A nanobody against a Streptomyces alpha-ribazole phosphatase

The starting design was a 113-residue nanobody that sat against a largely helical face of alpha-ribazole phosphatase from Streptomyces, with CDR2 making most of the contacts. All structures and binding effects described here were computed, and none was measured.

Target sequence: MTVRLTLVCAPAPAQRPVRFGVDAPLDERALRQTRALAGALPVNATLYAAPSRRCGQTAAALGWEAVVEEAALRDIDMGNWRGRTLAAVAAEDEAGLGIWMKDPDAAPHGGESVAQLYRRVASWLGALPPDAGQVLAVVEQAVARAAVVRALDAPLPSFWRVDVPPLSSVQLSGRAGRWNLRMGTVLAGRLRGHDGEGSASGGGQYL

Starting nanobody: DVQLQASGGGSVQAGGSLRLSCVASQNLYDLGVLGWYRQVPGSQRERVALIFRWMSDEAGSVEGRFTISRDNAKNSIYLQMNNLKPEDSAVYYCRASSKSSYWGQGTQVTVSS

The two are predicted to dock like this:
Amino acid sequence: MTVRLTLVCAPAPAQRPVRFGVDAPLDERALRQTRALAGALPVNATLYAAPSRRCGQTAAALGWEAVVEEAALRDIDMGNWRGRTLAAVAAEDEAGLGIWMKDPDAAPHGGESVAQLYRRVASWLGALPPDAGQVLAVVEQAVARAAVVRALDAPLPSFWRVDVPPLSSVQLSGRAGRWNLRMGTVLAGRLRGHDGEGSASGGGQYL
Amino acid sequence: DVQLQASGGGSVQAGGSLRLSCVASQNLYDLGVLGWYRQVPGSQRERVALIFRWMSDEAGSVEGRFTISRDNAKNSIYLQMNNLKPEDSAVYYCRASSKSSYWGQGTQVTVSS
């Protein structure tokens, strides 16, 4: 019995300047890019989405119906940094920004630590039925990072060394409580005639 | 200690472009907030742009004409400056905030009308 889990990362918000933890609606360019990806995903899958507006819009743009909104997959809680720009947080708590990257147990913003997010995501992965088959979930980047760290059984600081671009995916396979990360996107069709420059990695700002 | 080496300054006509570079002695992932600041003689140092991971914040005073970026493989941050104005003439400094503030040597930008 196996589980094949694909985490699809929502597009970056278009709003400038970027703000911590903001759940801004997607613009039309992002929705158009998302619709273009729908045909590349499995069709007979259990569908989840994180509860954010951005993830809900992403799931809808993928053409998903009967989507389970999953609180366990919600974005990391950025506490009192939420809605603030980088300049605003740096002016008041620059040391907290540094500690945030170095200590997985730290929550300088008063929200979730990386360790708390990791445990929540790891628990969700462990609760998936062993015979769930194909599972798709739309999430924010922090959840995808936590899932990779869990799948590799990596040290928690590795969280900051995993980059998951907007509209990319993370593919995991689960068997008997063990997870494997599947790497490698076939590039042939990707390199031709595509209009959206953000459909490849590295297009948007993300944490 | 973190050492920062800024470069890319020079003279340019108004409307022109320059790209500043700053190379860090440590892996950028191990540094906190990175940024560019500028100073004209007799004035306080002004924040121009900050970057933290892939999140950036360019100051309103540059009105969308400047973009900060990073290249982790080269341990470098950049400031792309477009549509330069005489008011942008200053010494530009890069900064890394880790356990303390580390400043690069300044690089002079001069924009002639």

Numbering runs sequentially along each chain rather than by an antibody scheme, and every replacement was in the binder. The binder's F52 lay in a hydrophobic patch around target L86, L97, W100 and M101, with V33, L50 and M55 packing nearby. Its R95 and S97 held target E94, while its Y29, R53 and W54 met target D163. Each trial was built on the incumbent, the best design up to that point.

Trial 1 made the replacements V to H at position 33 and F to V at position 52. The valine had packed against target E94 and L97, and the phenylalanine in the hydrophobic patch. This variant was predicted to bind far less tightly than the incumbent. H33 hydrogen-bonded to target E94, but V52 reached only target L86 and M101, probably leaving the patch underfilled.

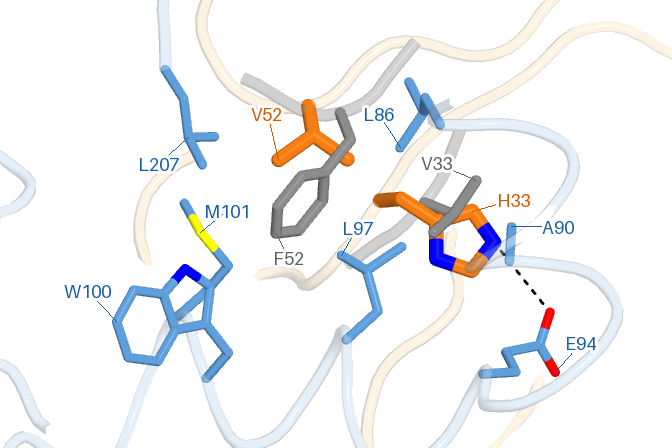
V to H at position 33 and F to V at position 52 near target E94, L97 and M101, with old side chains gray, new ones orange and target residues blue. Each close-up shows one of several predicted models, with close polar atoms joined by dashes; the text goes by what most predictions agree on, which may be fewer bonds.

Trial 2 tried L to F at position 50, which rested on target L86 and A87, and R to N at position 95, which formed a salt bridge with target E94. The computed affinity was much lower. No reliable pose emerged, so crowding by the ring and loss of the salt bridge remained guesses.

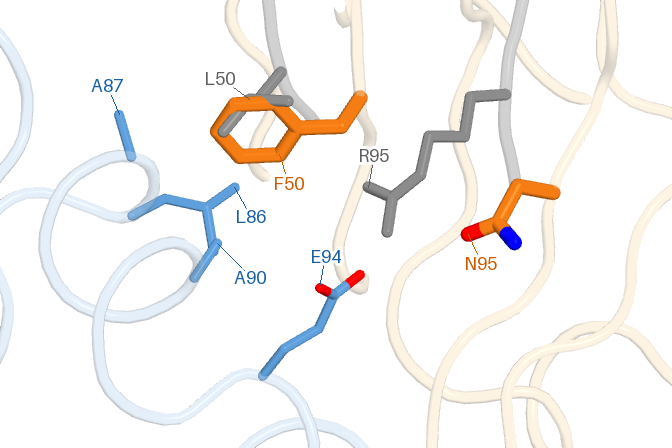
L to F at position 50 and R to N at position 95, with target L86, A87 and E94.

Trial 3 combined V to L at position 33, against target E94 and L97, with S to L at position 98, which grazed target K102. Predicted binding improved, and this became the incumbent. L33 extended to target L86, while the binder's L98 stayed peripheral and its R53 lost the salt bridge to target D163. Fuller hydrophobic packing was a plausible cause, though neither leucine was tested alone.

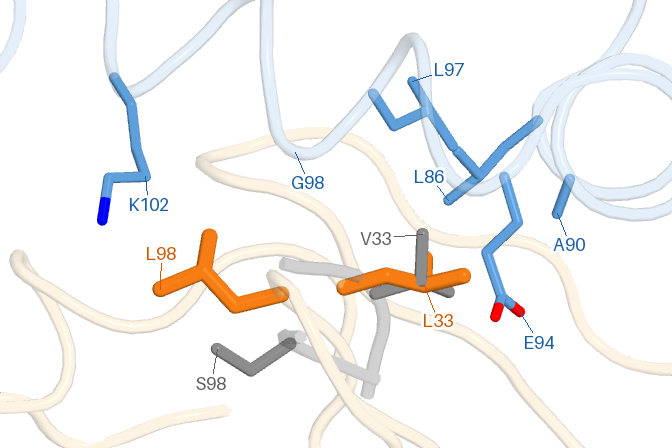
V to L at position 33 and S to L at position 98, with target L86, L97 and K102.

Trial 4 brought W to I at position 54 and S to N at position 97. The tryptophan had hydrogen-bonded to target D163 and packed on target Y206, and the serine had hydrogen-bonded to target E94. The prediction placed the pair far below the incumbent. The asparagine kept its bond, but I54 touched only target Y206. Giving up a polar contact with nothing in exchange may have hurt.

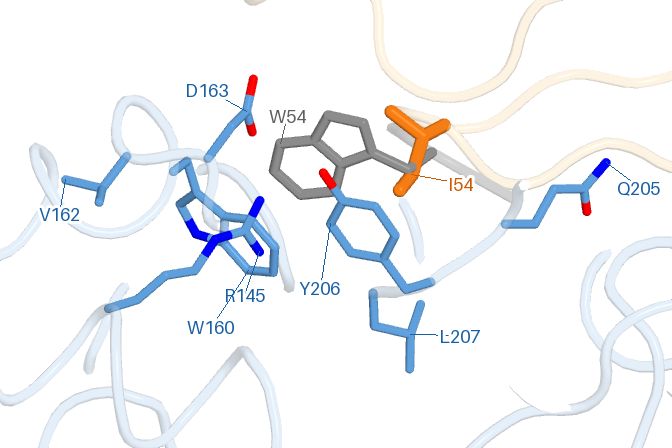
W to I at position 54, with target D163 and Y206.

Trial 5 made L to F at position 33, packed on target L86, E94 and L97, and L to G at position 98, at the edge of target K102. The variant was expected to bind much less tightly. F33 traded target L86 for A90, and the glycine made no lasting contact. The ring perhaps fitted poorly, or glycine loosened CDR3.

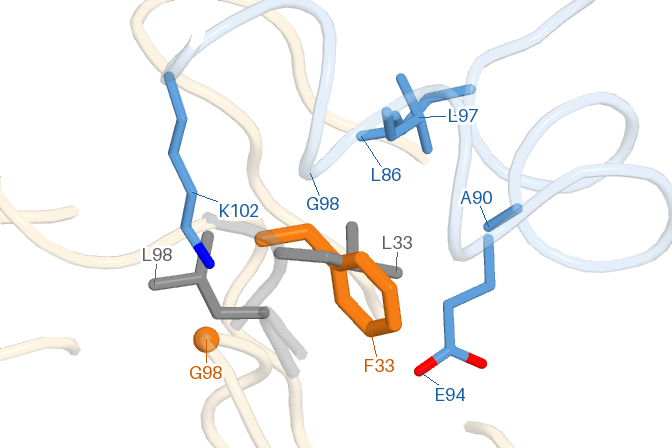
L to F at position 33 and L to G at position 98, with target L86, A90 and K102.

Trial 6 paired D to G at position 57 with S to N at position 101. The aspartate had hydrogen-bonded to target T85 and the backbone of A87, while the serine had no stable contact. Modelled affinity fell sharply. Neither new residue engaged the target, and the binder's L33 and F52 both left target L97. The aspartate had probably helped anchor CDR2 at the start of the target helix.

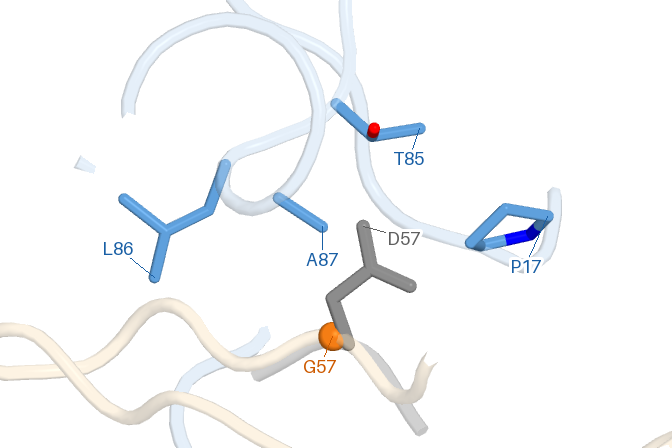
D to G at position 57, with target T85, L86 and A87.

Trial 7 tried F to H at position 52, in the hydrophobic patch, and W to T at position 54, against target D163 and Y206. Computed binding worsened. H52 hydrogen-bonded to target Y206 and the backbone of L97 but lost W100, and T54 bonded to the backbone of target Q205. A polar ring may have been a poor match for so oily a surface.

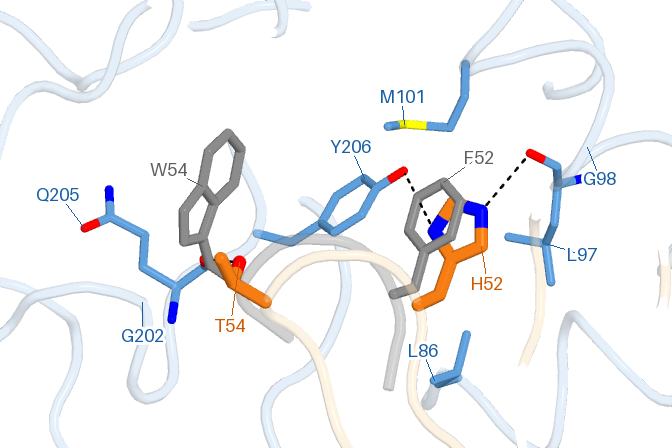
F to H at position 52 and W to T at position 54, with target L97, M101, Q205 and Y206.

Trial 8 made Y to W at position 29, a hydrogen-bond partner of target D163, and M to V at position 55, which lay on target V18, F20 and L207. The prediction put it well below the incumbent. W29 moved onto target W160 and R161, and V55 lost target F20, suggesting that methionine's reach mattered.

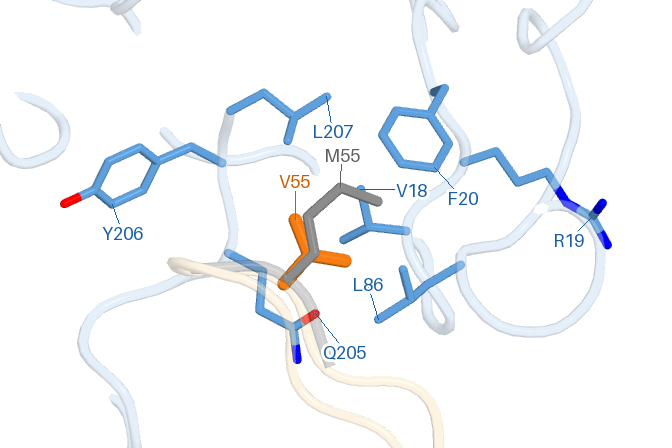
M to V at position 55, with target V18, F20 and L207.

Trial 9 combined L to I at position 33, on target L86, E94 and L97, with S to R at position 56, which hydrogen-bonded to target Q205. The variant was predicted to bind less tightly. I33 missed target L86, as valine had, and R56 brought positive charge close to target R16. Poorer packing or repulsion could each have been responsible.

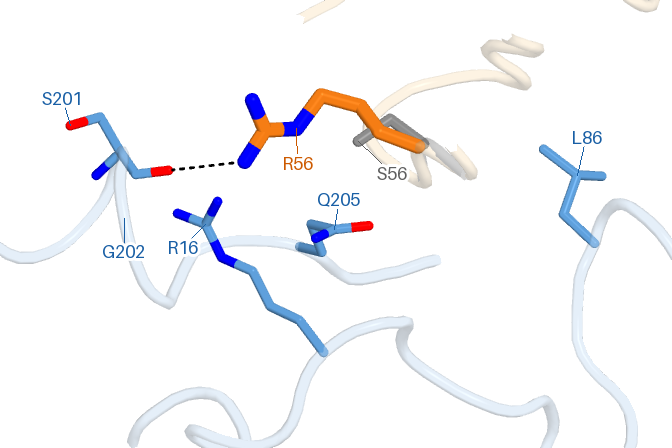
S to R at position 56, with target R16 and Q205.

Trial 10 brought F to E at position 52, in the hydrophobic patch, and L to M at position 98, just touching target K102. Expected affinity dropped steeply. The methionine packed on target K102, but E52 lost target L97 and W100, and the pose shifted. Placing a carboxylate among nonpolar side chains was the likely cost.

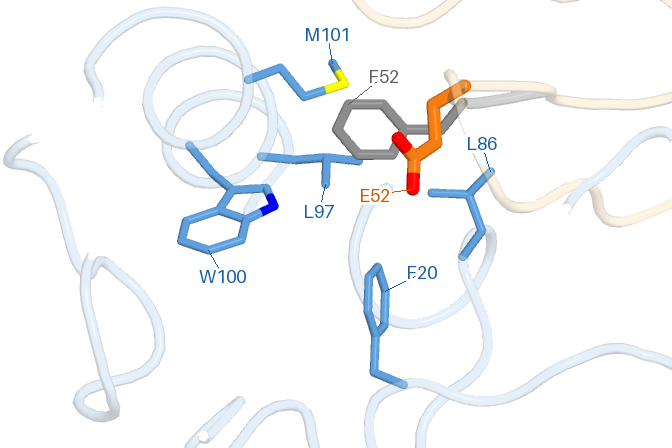
F to E at position 52, with target L86, L97, W100 and M101.

Trial 11 made G to A at position 32, which brushed target M101, and K to D at position 99, which had no persistent contact. Modelled binding improved, and both replacements were carried forward. A32 lightly touched target L97, G98 and M101, and D99 came to the edge of target K102. Such faint contacts explained little, although the methyl may have filled a gap and an acid should suit a neighboring lysine.

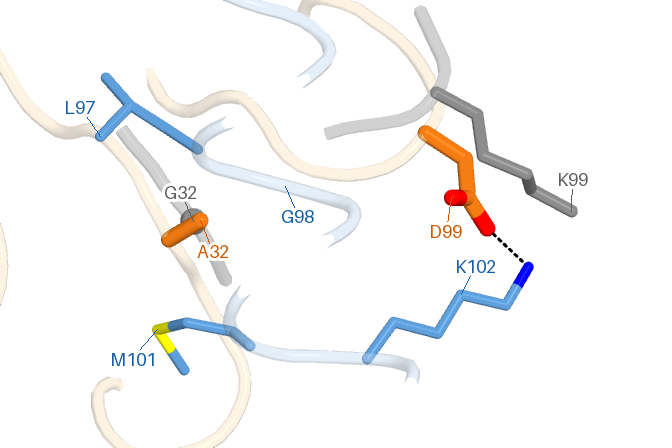
G to A at position 32 and K to D at position 99, with target L97, G98, M101 and K102.

Trial 12 paired I to M at position 51, marginally in contact with target L86, and S to G at position 56, bonded to target Q205. It was computed to lie far below the incumbent. M51 stayed marginal, G56 lost its hold, and the binder moved, its W54 leaving target D163 and Y206 for F20 and I76. Glycine may have made CDR2 too flexible.

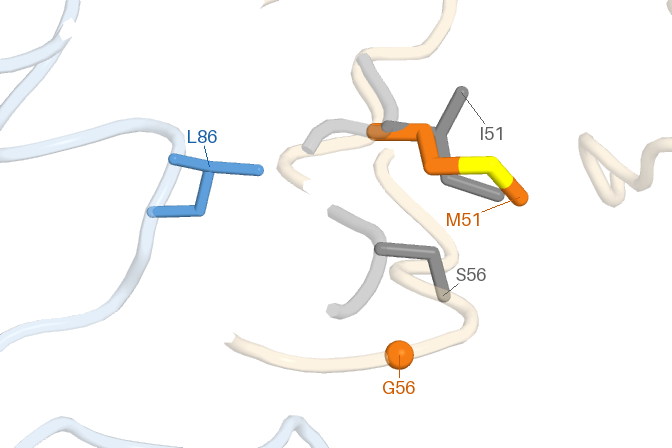
S to G at position 56 and I to M at position 51 near target L86, with the old binder laid onto the new pose.

Trial 13 tried R to D at position 53 and W to T at position 54. The arginine had packed on target M101 and W160 and bonded to the W160 backbone, and the tryptophan had met target D163 and Y206. The variant was predicted to bind more tightly and became the incumbent. D53 formed a salt bridge with target R145, despite lying near target D163, and T54 hydrogen-bonded to target Q141. In the starting design the arginine had sat close to target R145, so the charge reversal plausibly turned repulsion into attraction. Threonine had also appeared in the losing trial 7, so its worth may have depended on its neighbors.

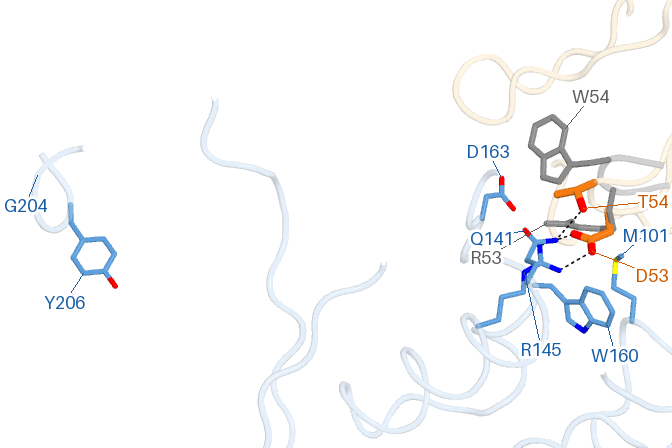
R to D at position 53 and W to T at position 54, with target Q141, R145, W160 and D163.

Trial 14 made L to H at position 50 and D to T at position 57. Both old residues had packed on target L86 and A87, and the aspartate had also hydrogen-bonded to their backbone. Computed affinity was much lower. H50 lost target A87, and T57 kept the packing without the bonds. As in trial 6, this suggested that a carboxylate suited the exposed amides at the helix start.

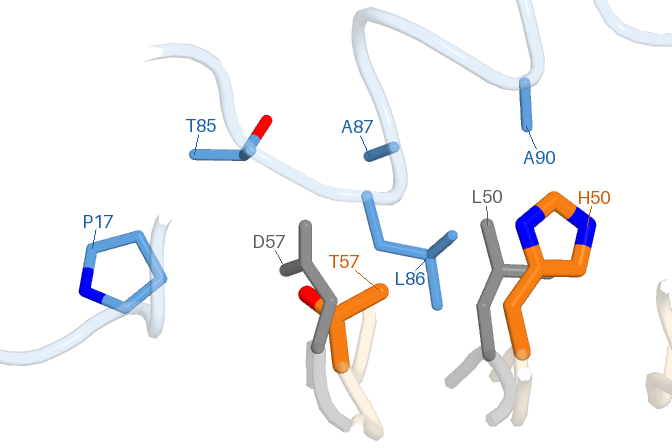
L to H at position 50 and D to T at position 57, with target L86 and A87.

Trial 15 combined Y to D at position 29, by then resting on target R161, with A to V at position 32, on target M101. Predicted binding held about steady, and the incumbent was kept. D29 formed a salt bridge with target R161, and V32 packed on target L97 and G98 instead. Either both positions were tolerant or the effects cancelled.

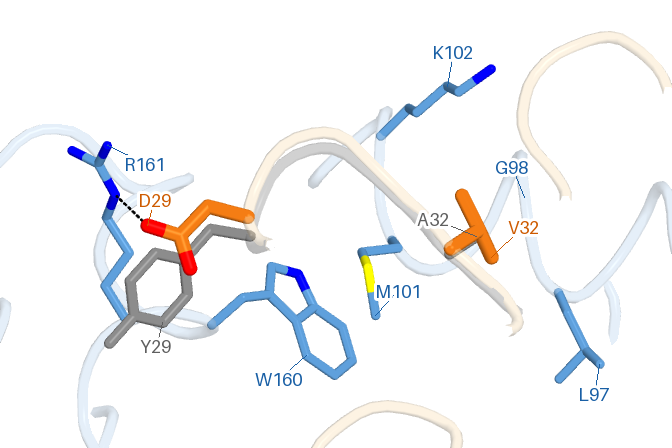
Y to D at position 29 and A to V at position 32, with target L97, G98, M101 and R161.

Trial 16 made D to E at position 53, paired with target R145, and D to E at position 99, on the fringe of target K102. The prediction placed it below the incumbent. The glutamates formed salt bridges with target R145 and K102 respectively, but the binder's T54 lost its bond to target Q141. The longer side chain at position 53 may have displaced its neighbor.

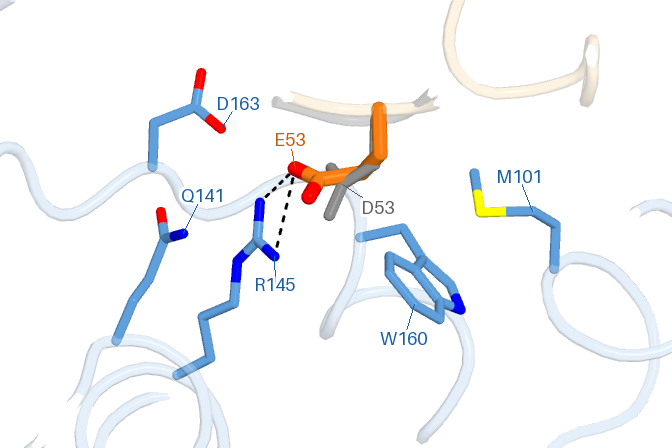
D to E at position 53, with target Q141, R145 and D163.

Trial 17 brought F to W at position 52, in the hydrophobic patch, and R to H at position 95, the salt-bridge partner of target E94. This variant was expected to bind less tightly. W52 kept the patch and added target F20 and W160, whereas H95 lost contact. The broken salt bridge may have outweighed the extra packing, but the tryptophan was never tried alone.

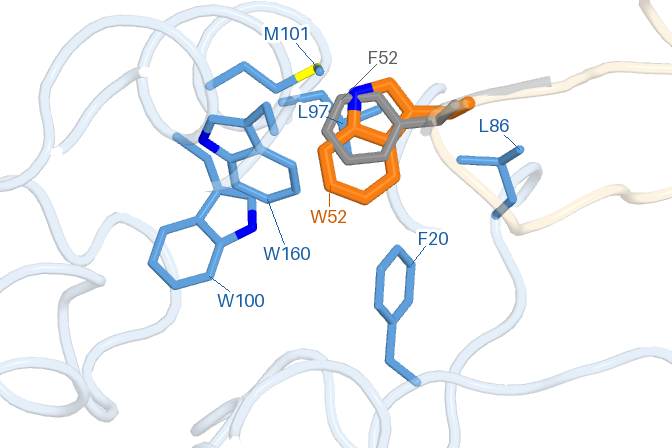
F to W at position 52, with target F20, L97, W100 and W160.

The best design overall was that of trial 13, carrying A32, L33, D53, T54, L98 and D99. Its modelled interface was confident, and it was predicted to bind far better than the start.

Final nanobody: DVQLQASGGGSVQAGGSLRLSCVASQNLYDLALLGWYRQVPGSQRERVALIFDTMSDEAGSVEGRFTISRDNAKNSIYLQMNNLKPEDSAVYYCRASLDSSYWGQGTQVTVSS

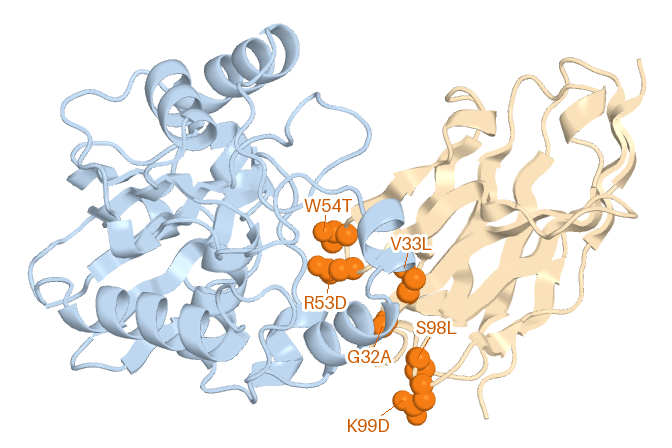
The final complex, with the target pale blue, the binder pale orange and side chains that differ from the start as orange spheres.

Replacements always came in pairs, so preferences at single positions remained inferences. The predictions favored a nonpolar core on target L86, L97, W100 and M101, built from the binder's F52, L33 and L50, with its M55 reaching target V18 and F20. Around that core they favored matched polar partners: aspartate at binder position 53 for target R145, threonine beside it for target Q141, aspartate at 57 for the backbone of target L86 and A87, and arginine at 95 and serine at 97 for target E94. Alanine at 32 and aspartate at 99 suited the rim. They disfavored small or polar residues at 52, rings at 33 or 50, glycine at 56, 57 or 98, losing the arginine at 95, and positive charge near target R16 or R145.